The starting design is a 63-residue minibinder that sits against transcription elongation factor Spt5 from Methanosarcinaceae, pairing its second strand with a target strand and laying its first helix alongside. Every structure and outcome here is computed, and none has been confirmed by experiment.

Target: MFEEENNDDVNIFIVKTTVNQEKSVAKSMALVAKKEHLDVRAVLAPEELKGYVFVETPRSAVVDSLIQAVPHAKSMLKSPTKLSEIEHFLKPKPISVGITEGSIIEITSGPFKGEKAKVKRIGAGQHDEITVELFDAVVPIPITIRGDTVRVLKKEED

Starting design: RKFREIKWLEKLLEVLKNSDRPIDKRLYKELKKAIEEFEEDDPYIEFEDANGNTFFFLPEEEN

The two are predicted to dock like this:
């Protein structure tokens, strides 16, 4: 009666975590919510934002309970956010976002299908293109291919 | 009993269904299957999308 269907945004609270513990915190929050029967609908650990998780729940008191119970959950930010503000995390990104320089990839289509290569450069244009150098080349010749034509075998972290 | 009231889940399904990327089409099917196969003793659905985001979806526990 008091809430209108199309005008209600979901209450999404932002919780600061220890950096690099975001997935662990999110999992622990989900487990605590299940065990304690807390009204938590979803928890998101976004790849783009380190040190934070998002909790979909109708009440901030639920988040307070999670923070008290979950190691590495530090504090709730004062202002909740809306689904519209987190939707951009969901948008399809260029496949090259998950590929970094130094990554080892396998080419999955085209004339070089089955060949392994090392990523030398990530394209910055409107296309998901990467420059790779084939391992099995007599002369190291960089080639530019689409990021959706490769499979990451080993990721270089830096 | 179902996950219909979770707006993140509904939006994620929409994004995956409408995506051009082959990986997202496979992930759409996987997420739909996880929802269909969800059992009473499962605590939640854990899902990772192609962007590297990790989601936990919790169903309503009442009847």
């Amino acid at each position: 009666m008091f809430e209108e269907e199309n005008n209600d945004d979901v209450n999404i609270f932002i919780v600061k975590t220890t950096v690099n513990q975001e997935k662990s915190v999110a999992k622990s929050m989900a487990l605590v919510a299940k065990k304690e029967h807390l009204d938590v609908r979803a928890v998101l650990a976004p790849e783009e934002l380190k040190g934070y998780v998002f909790v979909e729940t109708p009440r901030s008191a639920v988040v307070d309970s999670l923070i008290q119970a979950v190691p590495h959950a530090k504090s709730m930010l004062k202002s909740p956010t809306k689904l519209s503000e987190i939707e951009h995390f969901l948008k399809p990104k260029p496949i090259s976002v998950g590929i970094t320089e130094g990554s080892i990839i396998e080419i999955t289509s085209g004339p070089f299908k089955g060949e392994k290569a090392k990523v030398k450069r990530i394209g910055a244009g409107q296309h998901d293109e990467i420059t790779v150098e084939l391992f099995d080349a007599v002369v190291p010749i960089p080639i530019t291919i689409r990021g959706d034509t490769v499979r990451v075998l080993k990721k270089e972290e830096d | 009993r179902k996950f219909r009231e979770i707006k993140w889940l509904e939006k994620l399904l929409e994004v995956l269904k409408n995506s051009d990327r082959p990986i997202d089409k496979r992930l759409y099917k996987e997420l739909k299957k996880a929802i269909e196969e969800f059992e009473e003793d499962d605590p939640y659905i854990e899902f990772e999308d192609a962007n590297g985001n990790t989601f936990f979806f919790l169903p309503e526990e009442e009847n």

The binder's T54, F56 and L58 make backbone hydrogen bonds with the target's A45, V43 and R41, while its helix rests on a largely hydrophobic surface that includes the target's I12, L44 and L90. Each mutant is built on and compared with the reference, the best design so far. Edited positions always belong to the binder.

## Positions 21, 49 and 55

Do R to K at position 21, D to P at position 49 and F to I at position 55 make a better binder? R21 rests on the target's P92, D49 grazes its F89 and L90, and F55 lies against its L44 and L90.

No, the prediction is a worse one. I55 keeps target L44 but loses L90, as does the binder's V15, while K21 and P49 only brush the target. Poorer coverage of L90 or a proline disturbing the first strand could be responsible.

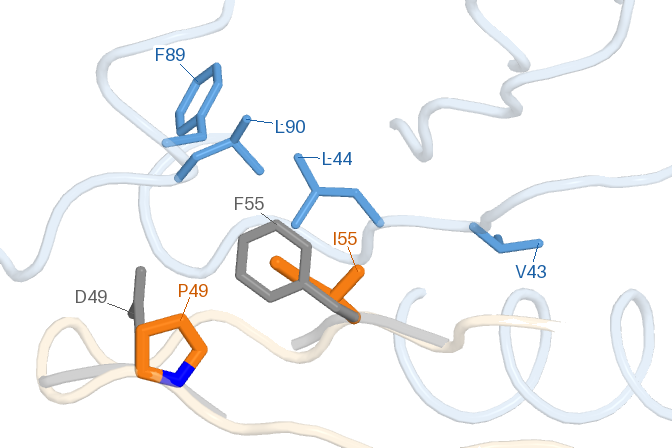
F to I at position 55 and D to P at position 49, with old side chains gray, new ones orange, and target V43, L44, F89 and L90 blue. The close-ups each come from a single predicted structure, whose polar contacts are dashed; some don't hold up in repeat predictions, and the text doesn't count them.

## Positions 42, 51 and 55

True or false: D to Y at position 42, N to M at position 51 and F to Y at position 55 would boost predicted affinity? D42 grazes target K34, N51 hydrogen-bonds to the backbone of target F89 and K91, and F55 covers target L44 and L90.

False; predicted affinity stays level. Both tyrosines keep the old contacts, and M51 trades hydrogen bonds for packing along target L90 to K93, perhaps an even exchange.

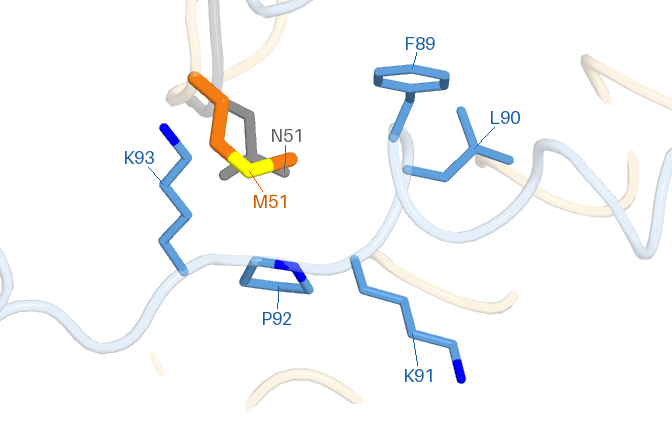
N to M at position 51, with target F89 through K93.

## Position 7

Does the mutant with K to E at position 7 gain or lose predicted affinity? K7, in the first helix, leans on target V10.

Neither; computed affinity is conserved. E7 makes a backbone hydrogen bond to target E56 but brings a like charge close to it, and the two effects may cancel.

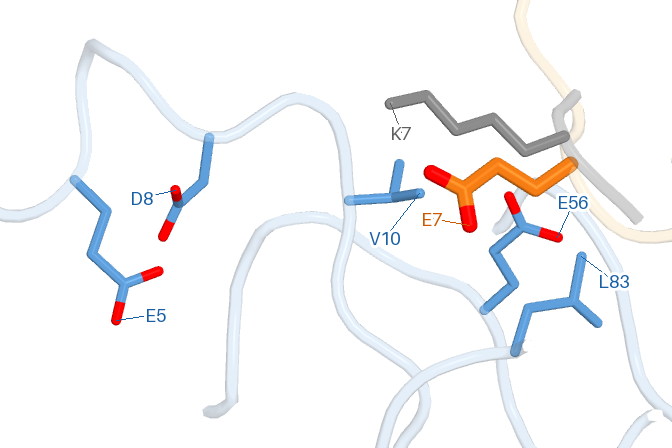
K to E at position 7, with target D8, V10 and E56.

## Positions 6, 42 and 61

How would the binder fare with I to K at position 6, D to Q at position 42 and E to D at position 61? All lie in loops: I6 meets target R41, D42 skims target K34, and E61 hydrogen-bonds to target H37.

Likely on par with the reference. K6 has no lasting contact, Q42 still skims K34, and D61 touches H37 without the hydrogen bond. The lost contacts seem to count for little.

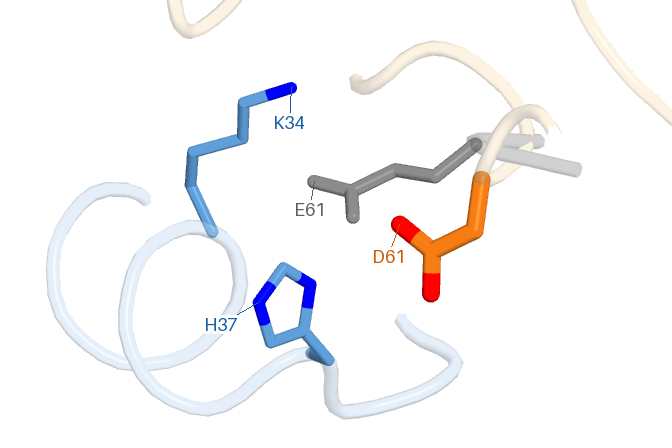
E to D at position 61, with target K34 and H37.

## Positions 15, 49 and 51

V to I at position 15, D to W at position 49 and N to K at position 51: gain, loss or wash? V15 touches target L90, D49 grazes it, and N51 bonds to the target backbone on either side.

A predicted loss. I15 keeps its contact and W49 lies along target L90 to P92, but K51 leaves that stretch. The earlier M51 also lacks the hydrogen bonds yet stays packed there, so leaving altogether may be the cost. Replacing D49 is another candidate.

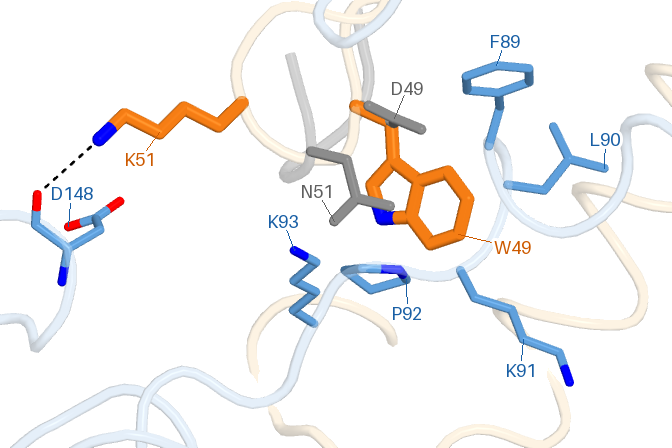
N to K at position 51 and D to W at position 49, with target F89 through K93.

## Position 62

Does E to V at position 62 make a better binder? E62, near the chain's end, has no lasting contact with the target.

Yes, it is predicted to, and this mutant becomes the reference. V62 makes no lasting contact either. Elsewhere, binder R4 gains a salt bridge to target D39 and a hydrogen bond to the V40 backbone, despite nearing the target's positive R41, while binder E61 loses its bond to target H37. Any benefit appears indirect.

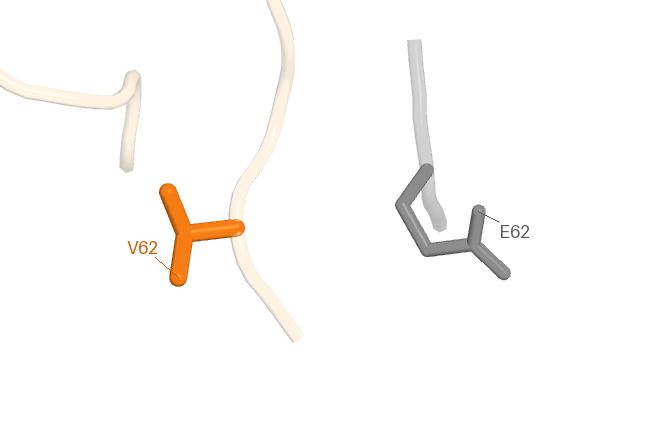
E to V at position 62, with the old binder laid onto the new pose and no target residue near enough to draw.

## Positions 26, 50 and 52

True or false: R to V at position 26, A to N at position 50 and G to Q at position 52 would raise predicted affinity? R26, in the second helix, and A50, in a loop, have no settled target partner, while G52 skims target A45 and E47.

False; predicted affinity goes down. Q52 meets target E47, V152 and K155, and V26 and N50 graze target R151, but binder R4 loses its new bonds. The added contacts may come at the price of a poorer overall fit.

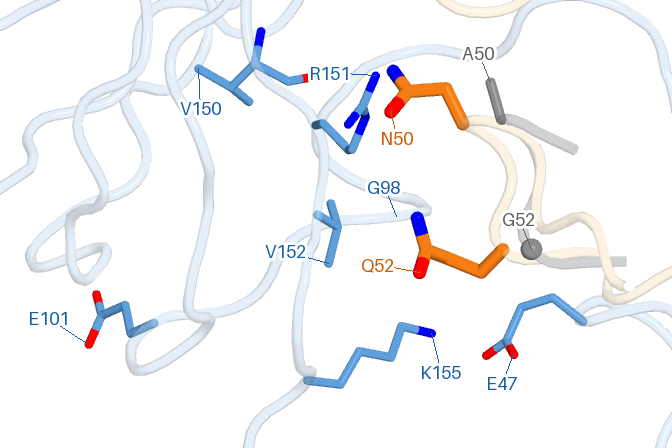
G to Q at position 52 and A to N at position 50, with target E47, R151, V152 and K155.

## Position 8

Does W to L at position 8 gain or lose predicted affinity? W8 reaches from the first helix across the target's I12, A42, V43, L44, F54, E56, L83 and I86.

Neither; modelled affinity holds. L8 keeps target I12, A42 and L44 and a backbone hydrogen bond to E56, which may be all this site needs. Binder R4 loses its bonds here too, without evident cost.

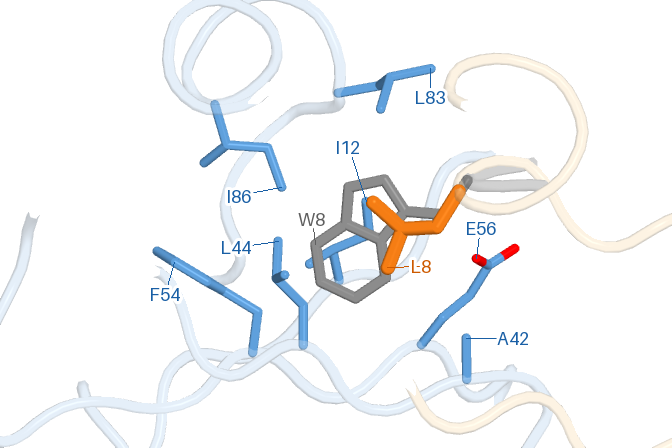
W to L at position 8, with target I12, A42, L44, F54 and I86.

## Position 15

Were the binder to carry V to I at position 15, how would it fare? V15, in the first helix, sits against target L90 and P92.

Likely level with the reference. I15 touches the same residues, so its extra carbon seems to add little.

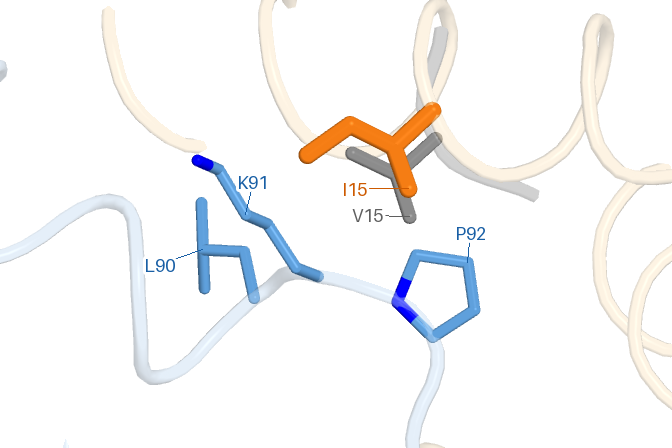
V to I at position 15, with target L90, K91 and P92.

## Position 11

A quick check on K to R at position 11: gain, loss or wash? K11 lies along the target's helix at L83, E87 and L90, forming a salt bridge with E87.

A computed loss. R11 keeps all of this, so its contacts do not explain the result. Binder R4 loses its bonds, but that also happens harmlessly with leucine at position 8.

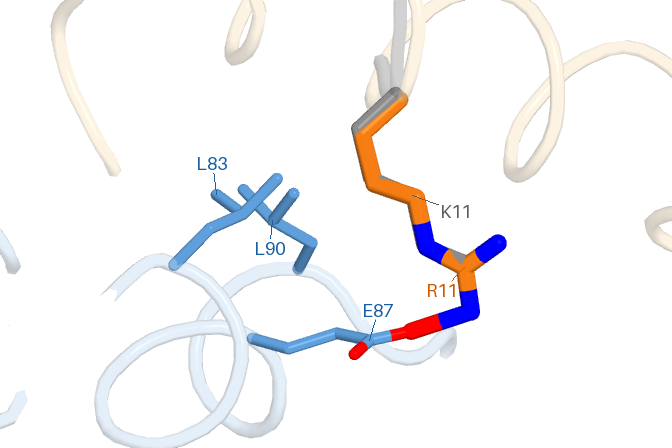
K to R at position 11, with target L83, E87 and L90.

## Positions 5, 8 and 58

Do E to P at position 5, W to L at position 8 and L to F at position 58 make a better binder? E5's backbone bonds to target R41, W8 covers the patch around target L44, and L58 rests on target A30, A33, V40 and R41.

Yes, in the prediction they do, and all three join V62 in the reference. P5 only grazes R41, L8 covers less of the patch, and F58 keeps leucine's partners. Binder K7 gains hydrogen bonds to the backbone of target N7 and V10. Proline may steady the loop before the helix, but no single edit can be credited.

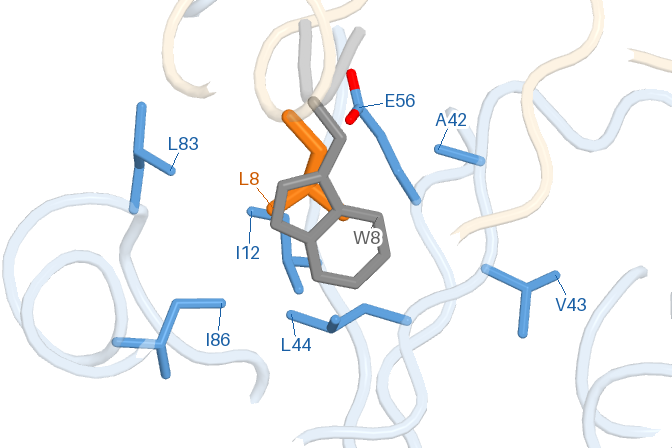
W to L at position 8, with target I12, A42, V43, L44 and E56.

## Position 40

True or false: E to W at position 40 would boost predicted affinity? E40, in a loop, just brushes target K34.

False; expected affinity stays level. W40 makes a backbone hydrogen bond to K34, but its ring appears to find nothing to cover. Binder K7 loses its bond to target N7.

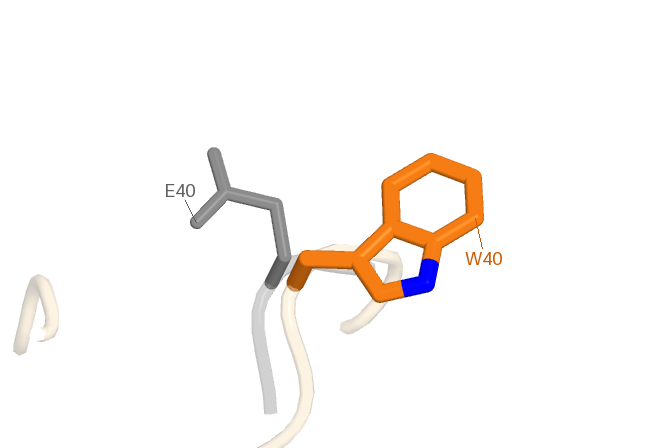
E to W at position 40, with no target residue near enough to draw.

## Position 15 again

On the present reference, does V to I at position 15 gain or lose predicted affinity? V15 still touches target L90 and P92.

Neither; predicted affinity is conserved. I15 also reaches target K91, while binder K11 slips off target L90, possibly offsetting that.

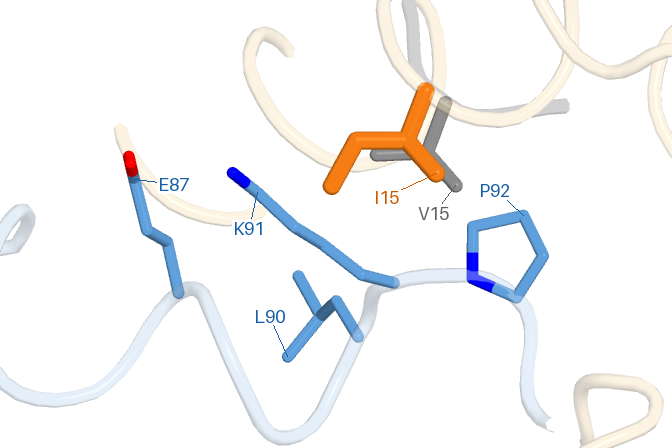
V to I at position 15, with target E87, L90, K91 and P92.

## Position 58

How would the binder fare with F to L at position 58, restoring the original residue? F58 lies on target A30, A33, V40 and R41.

Likely on par with the reference, which keeps F58. L58 retains A30, V40 and the backbone pairing with R41, suggesting that the ring is dispensable.

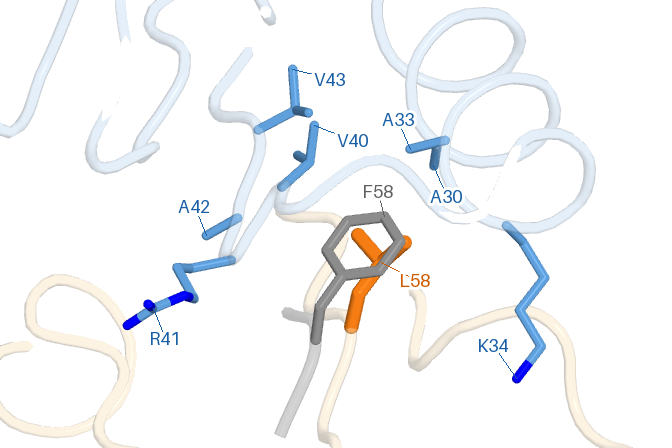
F to L at position 58, with target A30, A33, V40 and R41.

## Positions 8, 52 and 55

L to F at position 8, G to Q at position 52 and F to Y at position 55: gain, loss or wash? L8 touches the target's I12, A42 and L44, G52 skims its K23 and E47, and F55 spans its L44 and L90.

A predicted wash. F8 extends to target F54, L83 and I86, Q52 engages K23 and E47, and Y55 keeps the same span. Binder N51 loses its bonds to target F89 and L90. Extra bulk at position 8 again seems optional.

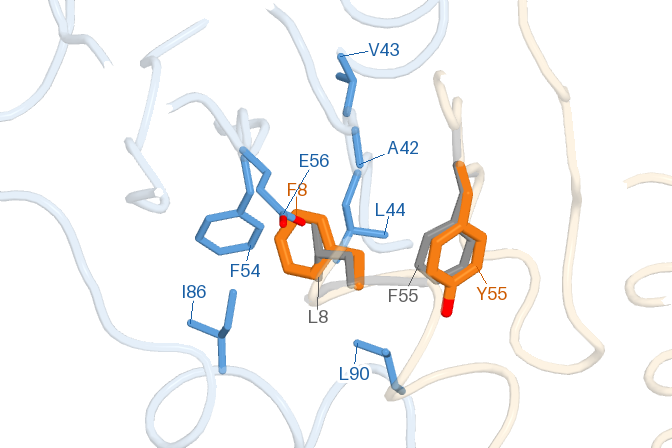
L to F at position 8 and F to Y at position 55, with target L44, F54, I86 and L90.

## Positions 5, 21 and 58

Do P to S at position 5, R to H at position 21 and F to I at position 58 make a better binder? P5 grazes target R41, R21 meets target P92 and the K93 backbone, and F58 covers the patch around target A30.

No, it is predicted to be no different. S5's backbone bonds to R41, H21 keeps P92, and I58 holds target A30 and V40. These loop positions appear tolerant, and the earlier gain does not seem to depend on keeping proline.

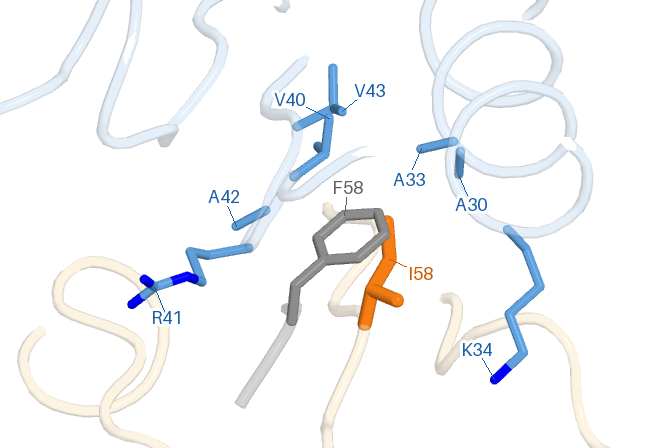
F to I at position 58, with target A30, A33, V40 and R41.

## Positions 4, 53 and 57

True or false: R to Y at position 4, N to H at position 53 and F to W at position 57 would lift predicted affinity? R4 pairs with target D39, N53 touches target L44 and P46 and bonds to the E47 and F89 backbone, and F57 covers target A42.

False; computed affinity falls. Y4 loses steady contact, H53 keeps the hydrogen bonds but leaves L44, and W57 stays on A42. Since R4's salt bridge can go without penalty, the larger strand residues may share the blame.

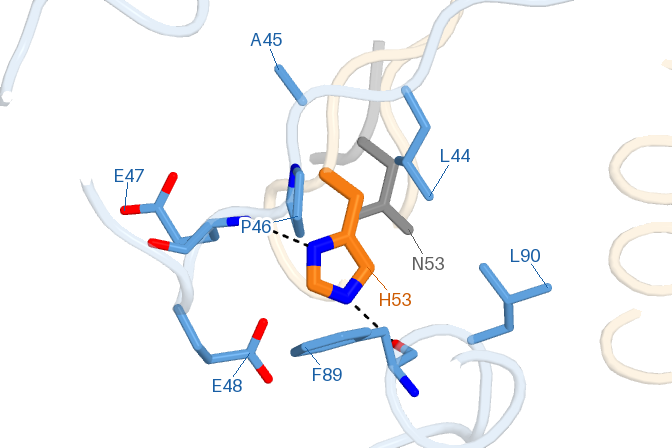
N to H at position 53, with target L44, P46, E47 and F89.

## Positions 5, 6 and 11

Does the mutant with P to A at position 5, I to S at position 6 and K to L at position 11 gain or lose predicted affinity? P5 grazes target R41, I6 leans on it, and K11 forms a salt bridge with target E87.

It loses predicted affinity by a large margin. A5 has no lasting contact, S6 keeps R41 and bonds to target E56, and L11 keeps lysine's packing without the salt bridge. Other edits at positions 5 and 6 are tolerated, so losing lysine is a plausible cause, though it is not isolated here.

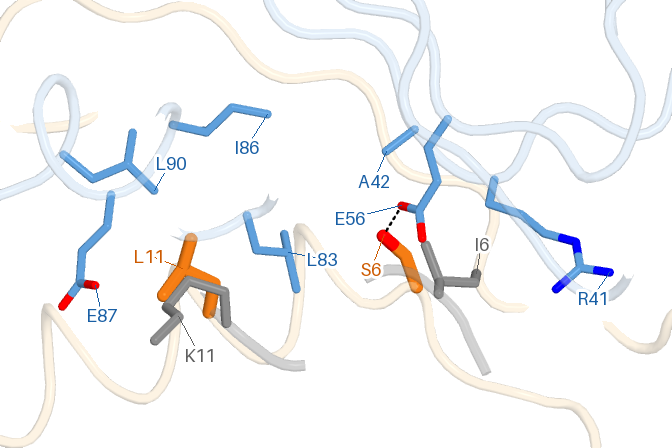
K to L at position 11 and I to S at position 6, with target R41, E56, L83, E87 and L90.

## What does this target want from a binder?

The best design overall carries E to P at position 5, W to L at position 8, L to F at position 58 and E to V at position 62. It is predicted to bind far better than the start, with a confidently modelled interface.

Final design: RKFRPIKLLEKLLEVLKNSDRPIDKRLYKELKKAIEEFEEDDPYIEFEDANGNTFFFFPEEVN

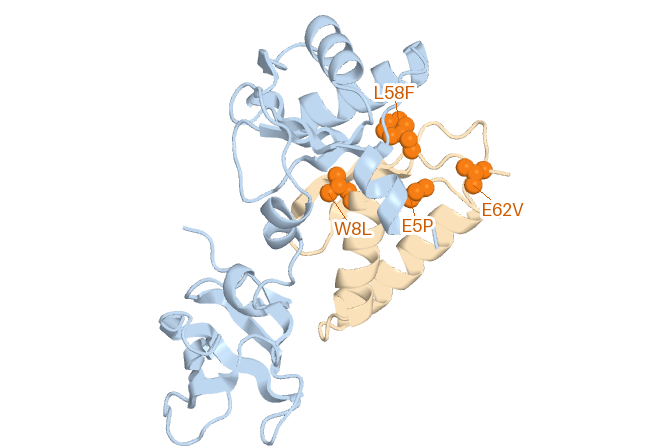
The whole final complex, with the target pale blue, the binder pale orange and side chains that differ from the start as orange spheres.

The predictions favor a binder whose positions 54, 56 and 58 pair with the target's backbone, with hydrophobic side chains covering the surface around them. Position 55 suits an aromatic ring, F or Y, spanning target L44 and L90. Position 8 accepts L, F or W, position 15 V or I, and position 58 L, I or F, with no clear reward for size. The binder's F56, never varied, covers target A26, K27 and A30.

Among polar residues, they favor lysine at position 11, facing target E87, where even arginine does worse. They also favor keeping N53, and a residue at position 51 that stays against the target's F89 to K93 stretch. Valine is preferred to glutamate at position 62, for reasons the contacts leave unclear.

The edit most clearly to avoid is replacing K11. Proline or tryptophan at position 49, lysine at 51, isoleucine at 55 and larger residues at 53 and 57 also warrant caution, though each appears only alongside other edits.